# Side-chain recognition in a minibinder for a mycobacterial nitroreductase

The target was the deazaflavin-dependent nitroreductase of *Mycobacterium*.

Target sequence: MTEQSHAIDVGHPPSALLRLVNPVLGFLLRTPLAGPARKQLMVLSFTGRKTGRPYTIPLSAHVIDHELYALTGAPWKQNFRNGAPAQVVYDGKTTAMRGELIRDREIVSDLYHRCAESYGLRRAQRMIGLKFRDPRIPTREEFAEAVDRMHLAAVRLTPAG

Starting minibinder sequence: MKLTEEEKELLLDILFKAVDIISNLGYYEYSEDYDSSLTEEQKKEKKKAYKTAKAAVKLFKKIGFVDF

Folding the sequences together gives this model.
């Protein structure tokens, strides 16, 4: 049995499960989960800076101090360096927005920590896509270590108009 | 049929895992520095995963979660 050495690690499922995604989504979206899911998920659309191609991704929606955020370590976040337009589908609305990448260690650590406290232990790991070693909310400094190691960042999404 | 609160939480866990697969496996235009760190095989695999996930994204948008 392998012990997790970091307080926070990635919690992503194995890629082998990709073929099950469409049947699972099709089933779940016909259940009464639509209401709760609308507040927890969004669909982000943007143009790739290198290629000019459109991209669309579903991800967790985080509302912090009345502003919408994506929290991610994934490399696509770099498309929002110095700000970029995005279309966001959230809570049944499509909104033209501006996404701005935030990489400051202290700001990002604080955003993750505040979300984790607000969501609680189970939902935090689900909503943020991280796995906590200990059965408690990690400290802000533990989040800061994860920010450094896994290049965690935030994209702040504000209305374009 | 009415779901218990624990059953709802389990189904949300499953939904978010499916979303995680889509959002983390696809090629979504990486930075120039990161792109140069990937082998051509890795790029092909990520582009294939994104193509596989595109139907899921459209379904997710159309089945009552998202309104256009």
């Amino acid at each position: 049995m392998t012990e997790q050495s970091h307080a926070i690690d990635v919690g992503h499922p194995p890629s082998a499960l990709l073929r099950l995604v469409n049947p699972v989504l099709g089933f779940l979206l016909r259940t009464p989960l639509a209401g709760p899911a609308r507040k927890q998920l969004m669909v982000l659309s943007f143009t790739g800076r290198k290629t000019g191609r459109p991209y669309t991704i579903p991800l967790s929606a985080h509302v912090i101090d009345h502003e919408l955020y994506a929290l991610t370590g994934a490399p696509w976040k770099q498309n929002f360096r110095n700000g970029a337009p995005a279309q966001v589908v959230y809570d049944g609305k499509t909104t033209a927005m501006r996404g701005e990448l935030i990489r400051d260690r202290e700001i990002v650590s604080d955003l993750y920590h505040r979300c984790a406290e607000s969501y609680g232990l189970r939902r935090a790991q689900r909503m943020i896509g991280l796995k906590f070693r200990d059965p408690r909310i990690p400290t802000r400094e533990e989040f800061a270590e994860a920010v450094d190691r896994m290049h965690l960042a935030a994209v702040r999404l504000t209305p374009a108009g | 049929m009415k779901l218990t609160e624990e059953e709802k939480e389990l189904l949300l866990d499953i939904l978010f895992k499916a979303v995680d697969i889509i959002s983390n496996l696809g090629y979504y235009e990486y930075s120039e520095d990161y792109d140069s760190s990937l082998t051509e095989e890795q790029k092909k695999e990520k582009k294939k995963a994104y193509k596989t996930a595109k139907a899921a994204v459209k379904l997710f948008k159309k089945i009552g979660f998202v309104d256009f």

All structures and binding effects described here were computed rather than measured.

## 1. Phe16→Glu and Glu29→Asp

In the starting design, the first baseline, Phe16 of helix 1 lay against target Gln40, Leu41, Ser60, Arg126 and Met127. Glu29, in the binder's central loop, hydrogen-bonded to target Lys50 and Thr51. Together, the edits were predicted to hurt binding severely, and no reliable pose emerged. A charge beside the target's leucine and methionine may have been costly, as may the shorter reach of aspartate.

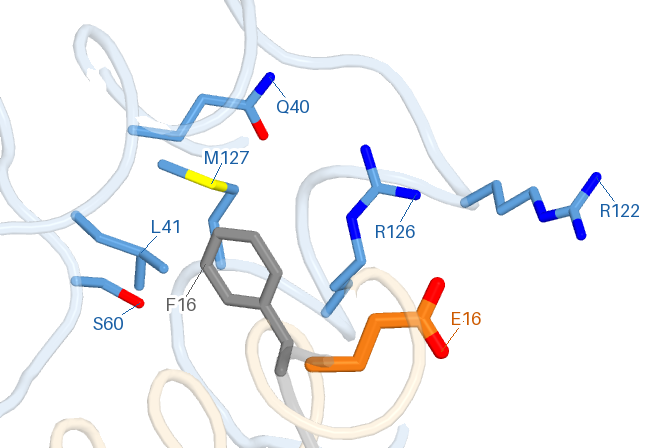
Phe16→Glu laid onto the baseline pose, with the old side chain gray, the new one orange, and target residues including Leu41 and Met127 blue. These views use one predicted model apiece and draw its polar contacts as dashes; a bond that most other predictions lack is treated as absent in the text.

## 2. Phe16→Asn and Gly64→Tyr

Binder Phe16 covered the target patch around Leu41 and Met127, while Gly64, in the binder's tail, grazed target Arg38. So edited, the binder was expected to bind less strongly. Its placement was uncertain. Although neutral, asparagine probably could not replace the ring's broad nonpolar surface, but the tyrosine may have contributed too.

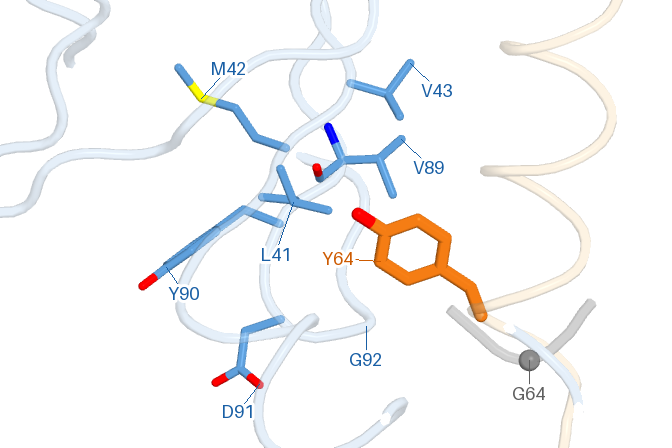
Gly64→Tyr laid onto the baseline pose, near target Leu41, Val43 and Val89.

## 3. Glu9→Trp and Phe68→His

Glu9 of binder helix 1 formed salt bridges with target Arg123 and Arg126; the binder's terminal Phe68 had no lasting partner. Relative to the baseline, the edits weakened the modelled association. No dependable geometry resulted, but the loss of charge pairing with the arginines was a plausible cause.

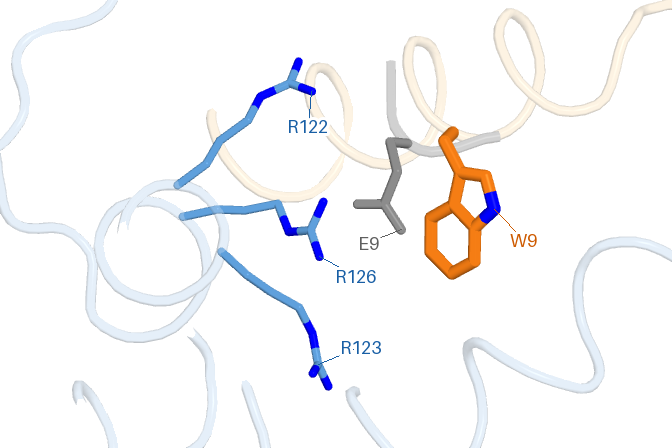
Glu9→Trp beside target Arg122, Arg123 and Arg126.

## 4. Ile22→Leu and Ile63→Ala

Binder Ile22, in helix 1, touched target Val21 and Pro58, and Ile63, in helix 2, touched target Leu29. The prediction was that these edits strengthened binding.

Both new residues kept those partners, and Ala63 added a backbone hydrogen bond to target Arg38. Elsewhere, binder Asp20 gained a hydrogen bond to target His12. Altered branching and reduced bulk may have let the helices settle more comfortably. Both edits entered the baseline.

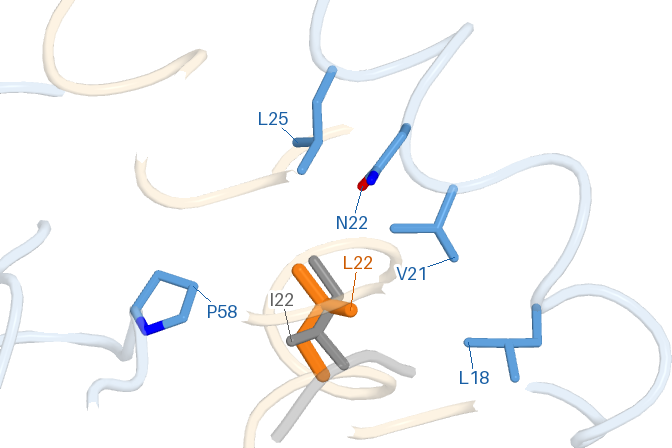
Ile22→Leu among target Val21, Leu25 and Pro58.

## 5. Glu9→Trp and Val19→Asn

Binder Glu9 paired with target Arg123 and Arg126, while Val19, further along helix 1, nestled against target Leu41, Pro58 and Leu59. This combination hurt predicted binding badly and left no trustworthy pose. Besides removing the charge, it presumably put an amide where nonpolar neighbours could not replace its hydrogen bonds to water.

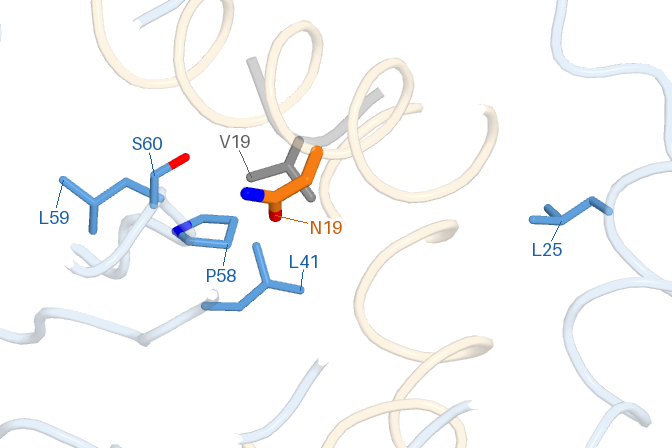
Val19→Asn facing target Leu41, Pro58 and Leu59.

## 6. Glu9→Phe and Leu11→Phe

In binder helix 1, Glu9 held its salt bridges and Leu11 rested on target Leu28 and Leu33. With phenylalanine at both positions, the binder was predicted to bind less strongly.

Phe9 lay against target Arg122, Arg123 and Arg126, and Phe11 additionally reached target Thr31 and Ala34. However, binder Asp13 also lost its salt bridges. The added packing apparently did not repay the lost electrostatic attraction.

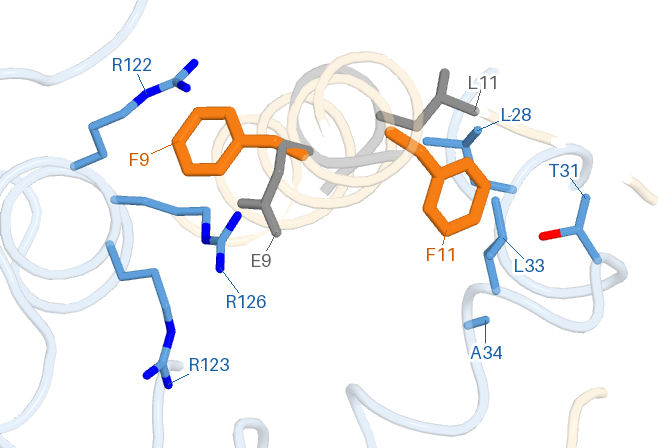
Leu11→Phe and Glu9→Phe with target Leu28, Leu33, Arg123 and Arg126.

## 7. Ala18→Ser and Phe65→Asp

Binder Ala18, in helix 1, met target Leu25, and Phe65, in the tail, met target Arg38 and Leu41. Against the baseline, the computed association weakened greatly, and the binder could not be placed reliably. Both edits made leucine-facing side chains polar, which probably made them harder to bury.

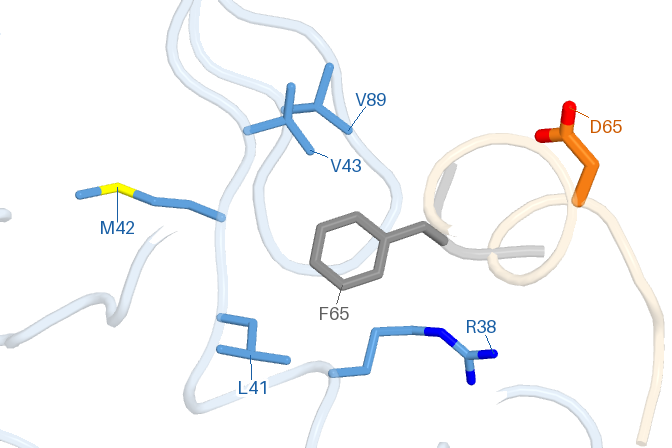
Phe65→Asp laid onto the baseline pose, near target Arg38 and Leu41.

## 8. Asn24→Lys and Tyr27→Gly

Binder Asn24, late in helix 1, touched target His12; Tyr27, in the following loop, leaned on target Tyr55 and Trp76. The calculation indicated that the edits strengthened binding.

Lys24 hydrogen-bonded to the backbone of target Gly129. Gly27 made only glancing contact, but binder Tyr28 gained packing against target Pro75. Lysine's reach, glycine's backbone freedom or both could have been responsible. The two edits were carried forward.

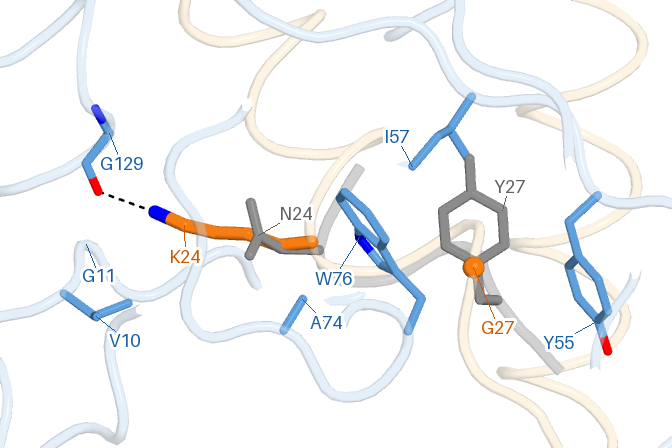
Asn24→Lys and Tyr27→Gly with target Tyr55, Trp76 and Gly129.

## 9. Lys17→Thr and Glu29→Trp

Binder Lys17, in helix 1, had no steady partner. Glu29 touched target Gly48 and Tyr55 and hydrogen-bonded along the target backbone from Arg49 to Thr51. This pair of edits was predicted to hurt binding.

Neither new residue held a contact. A carboxylate can accept hydrogen bonds from backbone amides as an indole cannot, so the loop had probably lost an anchor.

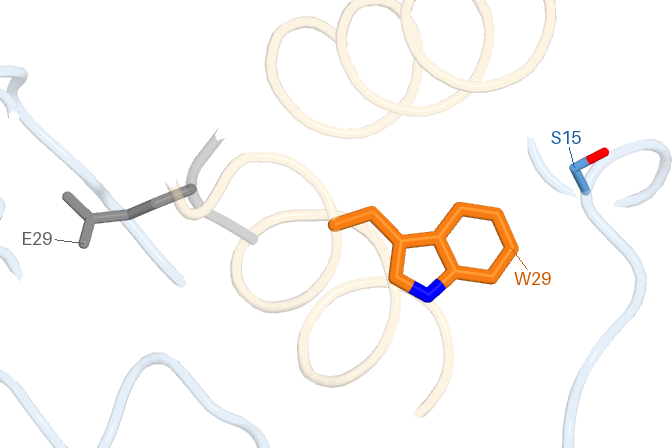
Glu29→Trp near target Ser15, with the old binder laid onto the new pose.

## 10. Gly27→Tyr and Ala56→Tyr

Binder Gly27 skimmed target Tyr55, Ile57 and Trp76, while Ala56, in helix 2, skimmed target Asn22 and Leu25. Given both tyrosines, the binder was expected to hold the target less strongly.

The restored Tyr27 made little contact. Tyr56 packed against target Leu18 and Leu25 and hydrogen-bonded to the Leu18 backbone, but the pose shifted and binder Leu11 and Leu12 left target Leu33. The extra bulk may have levered helix 1 out of place.

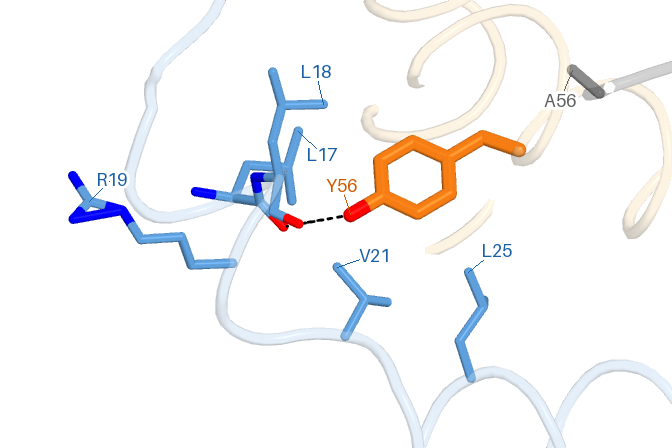
Ala56→Tyr near target Leu18 and Leu25, with the old binder laid onto the new pose.

## 11. Lys8→Trp and Ile21→Trp

Toward opposite ends of binder helix 1, Lys8 touched target Leu33 and Ile21 touched target Pro13, Leu17 and Val21. Relative to the baseline, the tryptophans weakened the predicted association.

Trp8 found target Ala34 and Pro36, and Trp21 met target Pro13, Pro14 and Leu18. The binder moved, however, and its Leu11 and Leu12 lost packing. The large rings seemed to be accommodated at the expense of the existing fit.

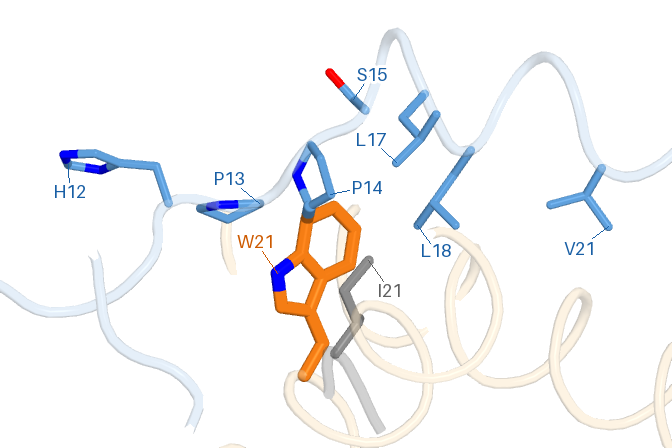
Ile21→Trp beside target Pro13, Pro14 and Leu18.

## 12. Leu10→Gln and Leu15→Phe

In binder helix 1, Leu10 brushed target Arg122, and Leu15 sat against target Leu28 and Leu29. The prediction was that the edits weakened binding greatly. No credible pose remained. Crowding by the rigid ring at position 15 was a reasonable suspicion, although the glutamine's effect could not be separated.

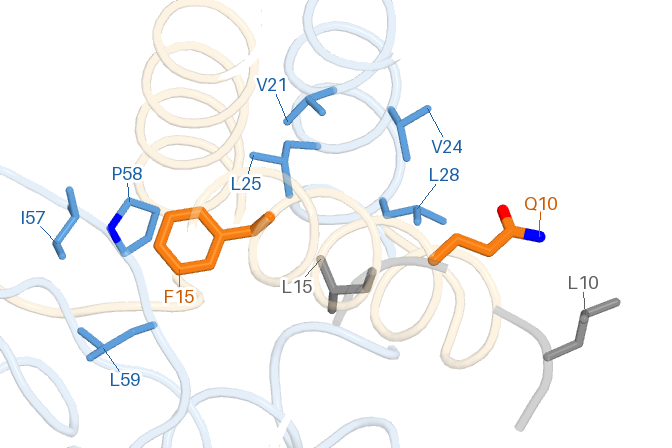
Leu15→Phe and Leu10→Gln laid onto the baseline pose, with target Val24, Leu25 and Leu28.

## 13. Glu29→Phe and Gly64→Glu

Binder Glu29 gripped the target's Arg49 to Thr51 segment, and Gly64 made a backbone hydrogen bond to target Arg38. In the model, these edits hurt binding severely.

Phe29 found no stable partner, and Glu64 only grazed target Arg38 and Gly92, forming no salt bridge. Losing hydrogen bonds in both loop and tail probably explained the decline.

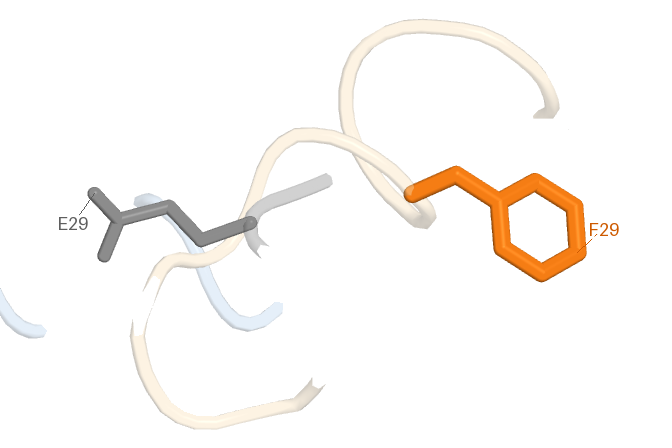
Glu29→Phe, with the old binder laid onto the new pose and no target residue close enough to draw.

## 14. Ala18→Gly and Phe60→Tyr

Binder Ala18 touched target Leu25, and Phe60, in helix 2, lay among target Leu25, Leu29, Leu41 and Pro58. So edited, the binder was predicted to bind far less strongly.

Neither position kept a steady contact, the pose shifted, and binder Glu9 lost its salt bridge to target Arg123. A hydroxyl may have been unwelcome in such nonpolar surroundings, while glycine could have removed packing and loosened the helix.

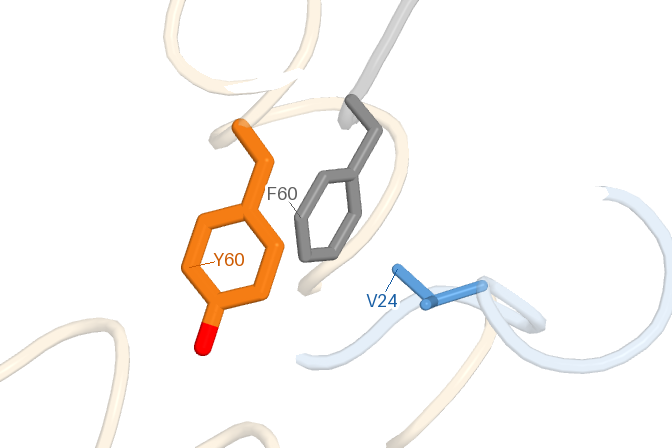
Phe60→Tyr near target Val24, with the old binder laid onto the new pose.

## 15. Val57→Ala and Phe65→Tyr

Binder Val57, in helix 2, touched target Val43 and Thr56; Phe65 was surrounded by target Leu29, Ala34, Ala37, Arg38 and Leu41. Compared with the baseline, the modelled association was much weaker.

Ala57 retained only target Thr56, and Tyr65 only target Leu29 and Arg38. Both edits probably eroded hydrophobic packing, one by removing carbon and the other by adding a hydroxyl that resists burial.

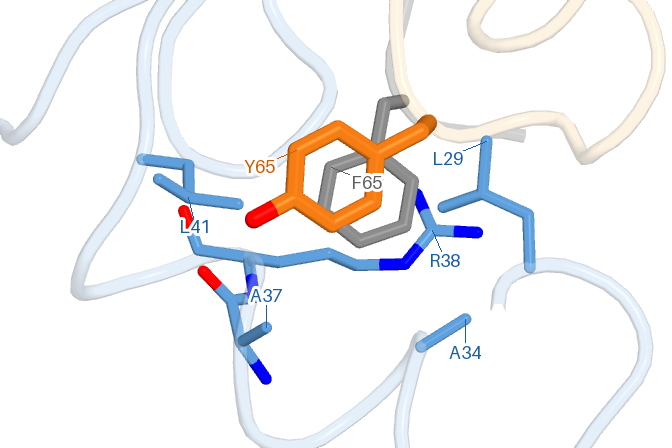
Phe65→Tyr among target Leu29, Ala37, Arg38 and Leu41.

## 16. Tyr34→His and Phe65→Ile

Tyr34, in the binder's central loop, had no persistent contact, whereas Phe65 occupied the patch between target Leu29 and Leu41. The calculation suggested that the edits strengthened binding.

His34 packed against target Arg53 and hydrogen-bonded to it, while Ile65 met target Leu33. In a shifted pose, binder Ile14, Leu15 and Lys17 gained target Leu17, Leu41 and Pro13, respectively, though binder Glu9 parted from target Arg123. The new polar contact and the repacking around a still nonpolar tail may have outweighed the losses. Both edits joined the baseline.

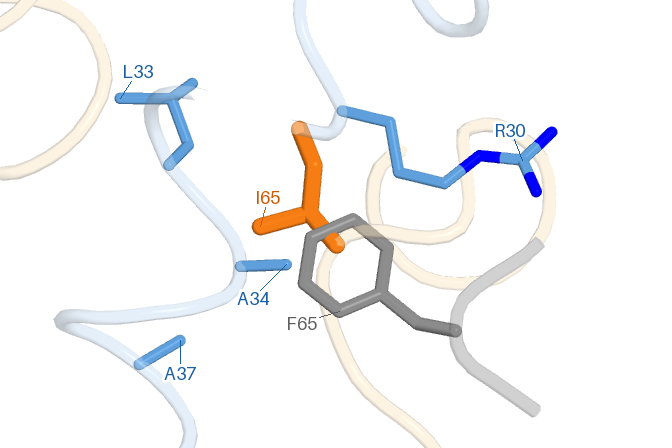
Phe65→Ile near target Leu33 and Ala34, with the old binder laid onto the new pose.

## 17. Phe16→Ser and Gly64→Ser

Binder Phe16 still covered target Gln40, Leu41, Arg126 and Met127, while Gly64 now brushed target Arg30 and Ala34. The serines were predicted to hurt binding greatly, and no well-defined complex emerged. A small polar residue at position 16 presumably left the ring's site unfilled.

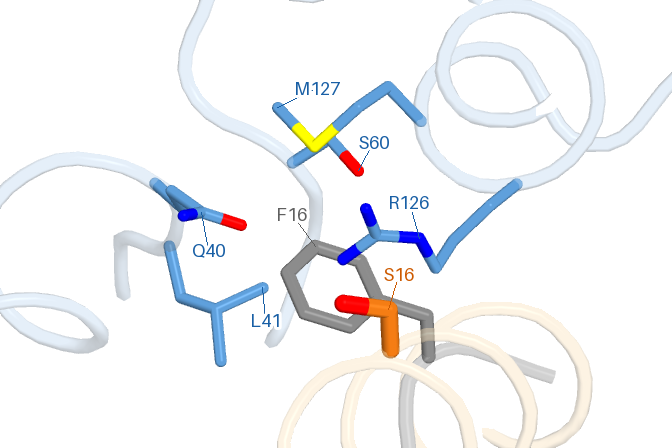
Phe16→Ser facing target Gln40, Leu41, Arg126 and Met127.

## 18. Glu6→Lys and Phe16→Tyr

Glu6, early in binder helix 1, scarcely reached target Arg122, and Phe16 lay on the target's Leu41 and Met127 patch. With these edits, the binder was expected to bind less strongly.

Lys6 had no steady contact. Tyr16 kept the ring's partners and added a hydrogen bond to target Gln40, so the contacts offered no clear explanation. Desolvating the hydroxyl, or bringing positive charge near the target's arginines, may have been costly.

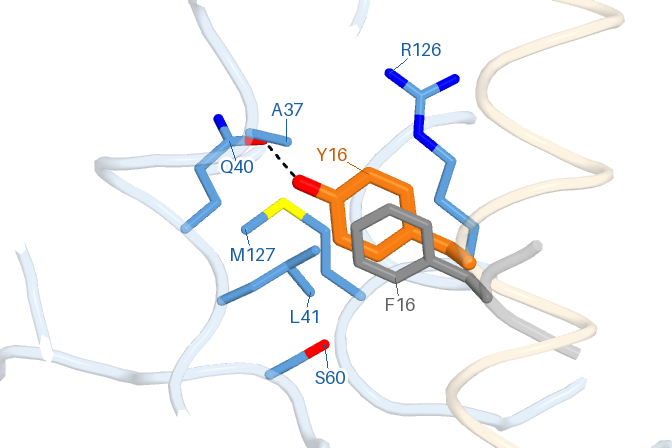
Phe16→Tyr beside target Gln40, Leu41 and Met127.

## 19. Glu6→Leu and Glu29→Met

Binder Glu6 lay at the fringe by target Arg122. Glu29 now rested along target Pro54, Tyr55 and Thr56, hydrogen-bonding to the threonine's backbone and side chain. Relative to the baseline, the edits sharply weakened the computed association.

Neither replacement held a contact, and as the pose moved, binder Ile14 and Leu15 changed partners. Methionine approximates glutamate's length but lacks its carboxylate, which again suggested that the loop depended on polar anchoring.

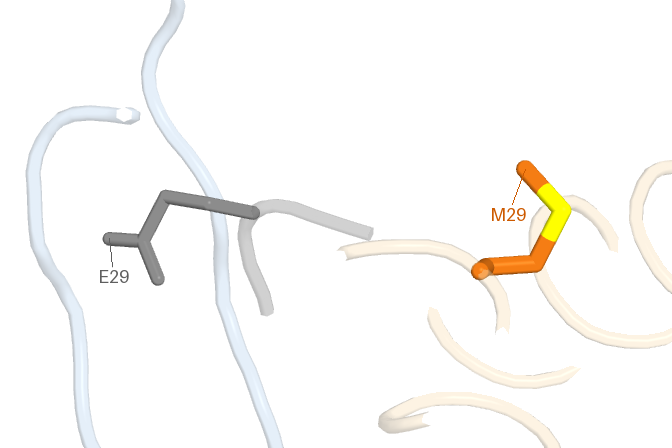
Glu29→Met, with the old binder laid onto the new pose and no target residue near enough to show.

## The best design and what the target favored

Variant 16 was the best overall, with predicted binding far stronger than that of the start. It carried Ile22→Leu, Asn24→Lys, Tyr27→Gly, Tyr34→His, Ile63→Ala and Phe65→Ile.

Final sequence: MKLTEEEKELLLDILFKAVDILSKLGGYEYSEDHDSSLTEEQKKEKKKAYKTAKAAVKLFKKAGIVDF

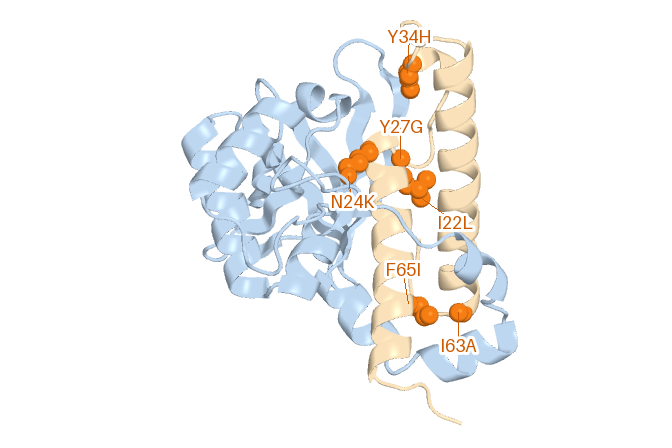
The final complex, with the target pale blue, the binder pale orange and side chains differing from the start as orange spheres.

Because the edits came in pairs, preferences at single positions remained inferences. The predictions favored a nonpolar face on binder helix 1, with Leu15, Phe16, Val19 and Leu22 covering target Leu41, Pro58, Leu59 and Met127. Binder Leu11, Leu12 and Ile65 gathered around target Leu33, and the small Ala63 sat against target Gly26.

Around this core, the predictions favored specific polar partners: acidic binder Glu9 and Asp13 opposite target Arg122 and Arg126, Lys24 reaching the backbone of target Gly129, Glu29 bonded to target Thr56, and His34 against target Arg53. Glycine appeared to suit binder position 27.

They disfavored variants that removed the carboxylate at binder position 9 or 29, placed polar groups at 16, 18, 19, 60 or 65, or introduced large rings at 8, 11, 15, 21 or 56. Added contact area was of little predicted use when it displaced salt bridges or well-fitted packing.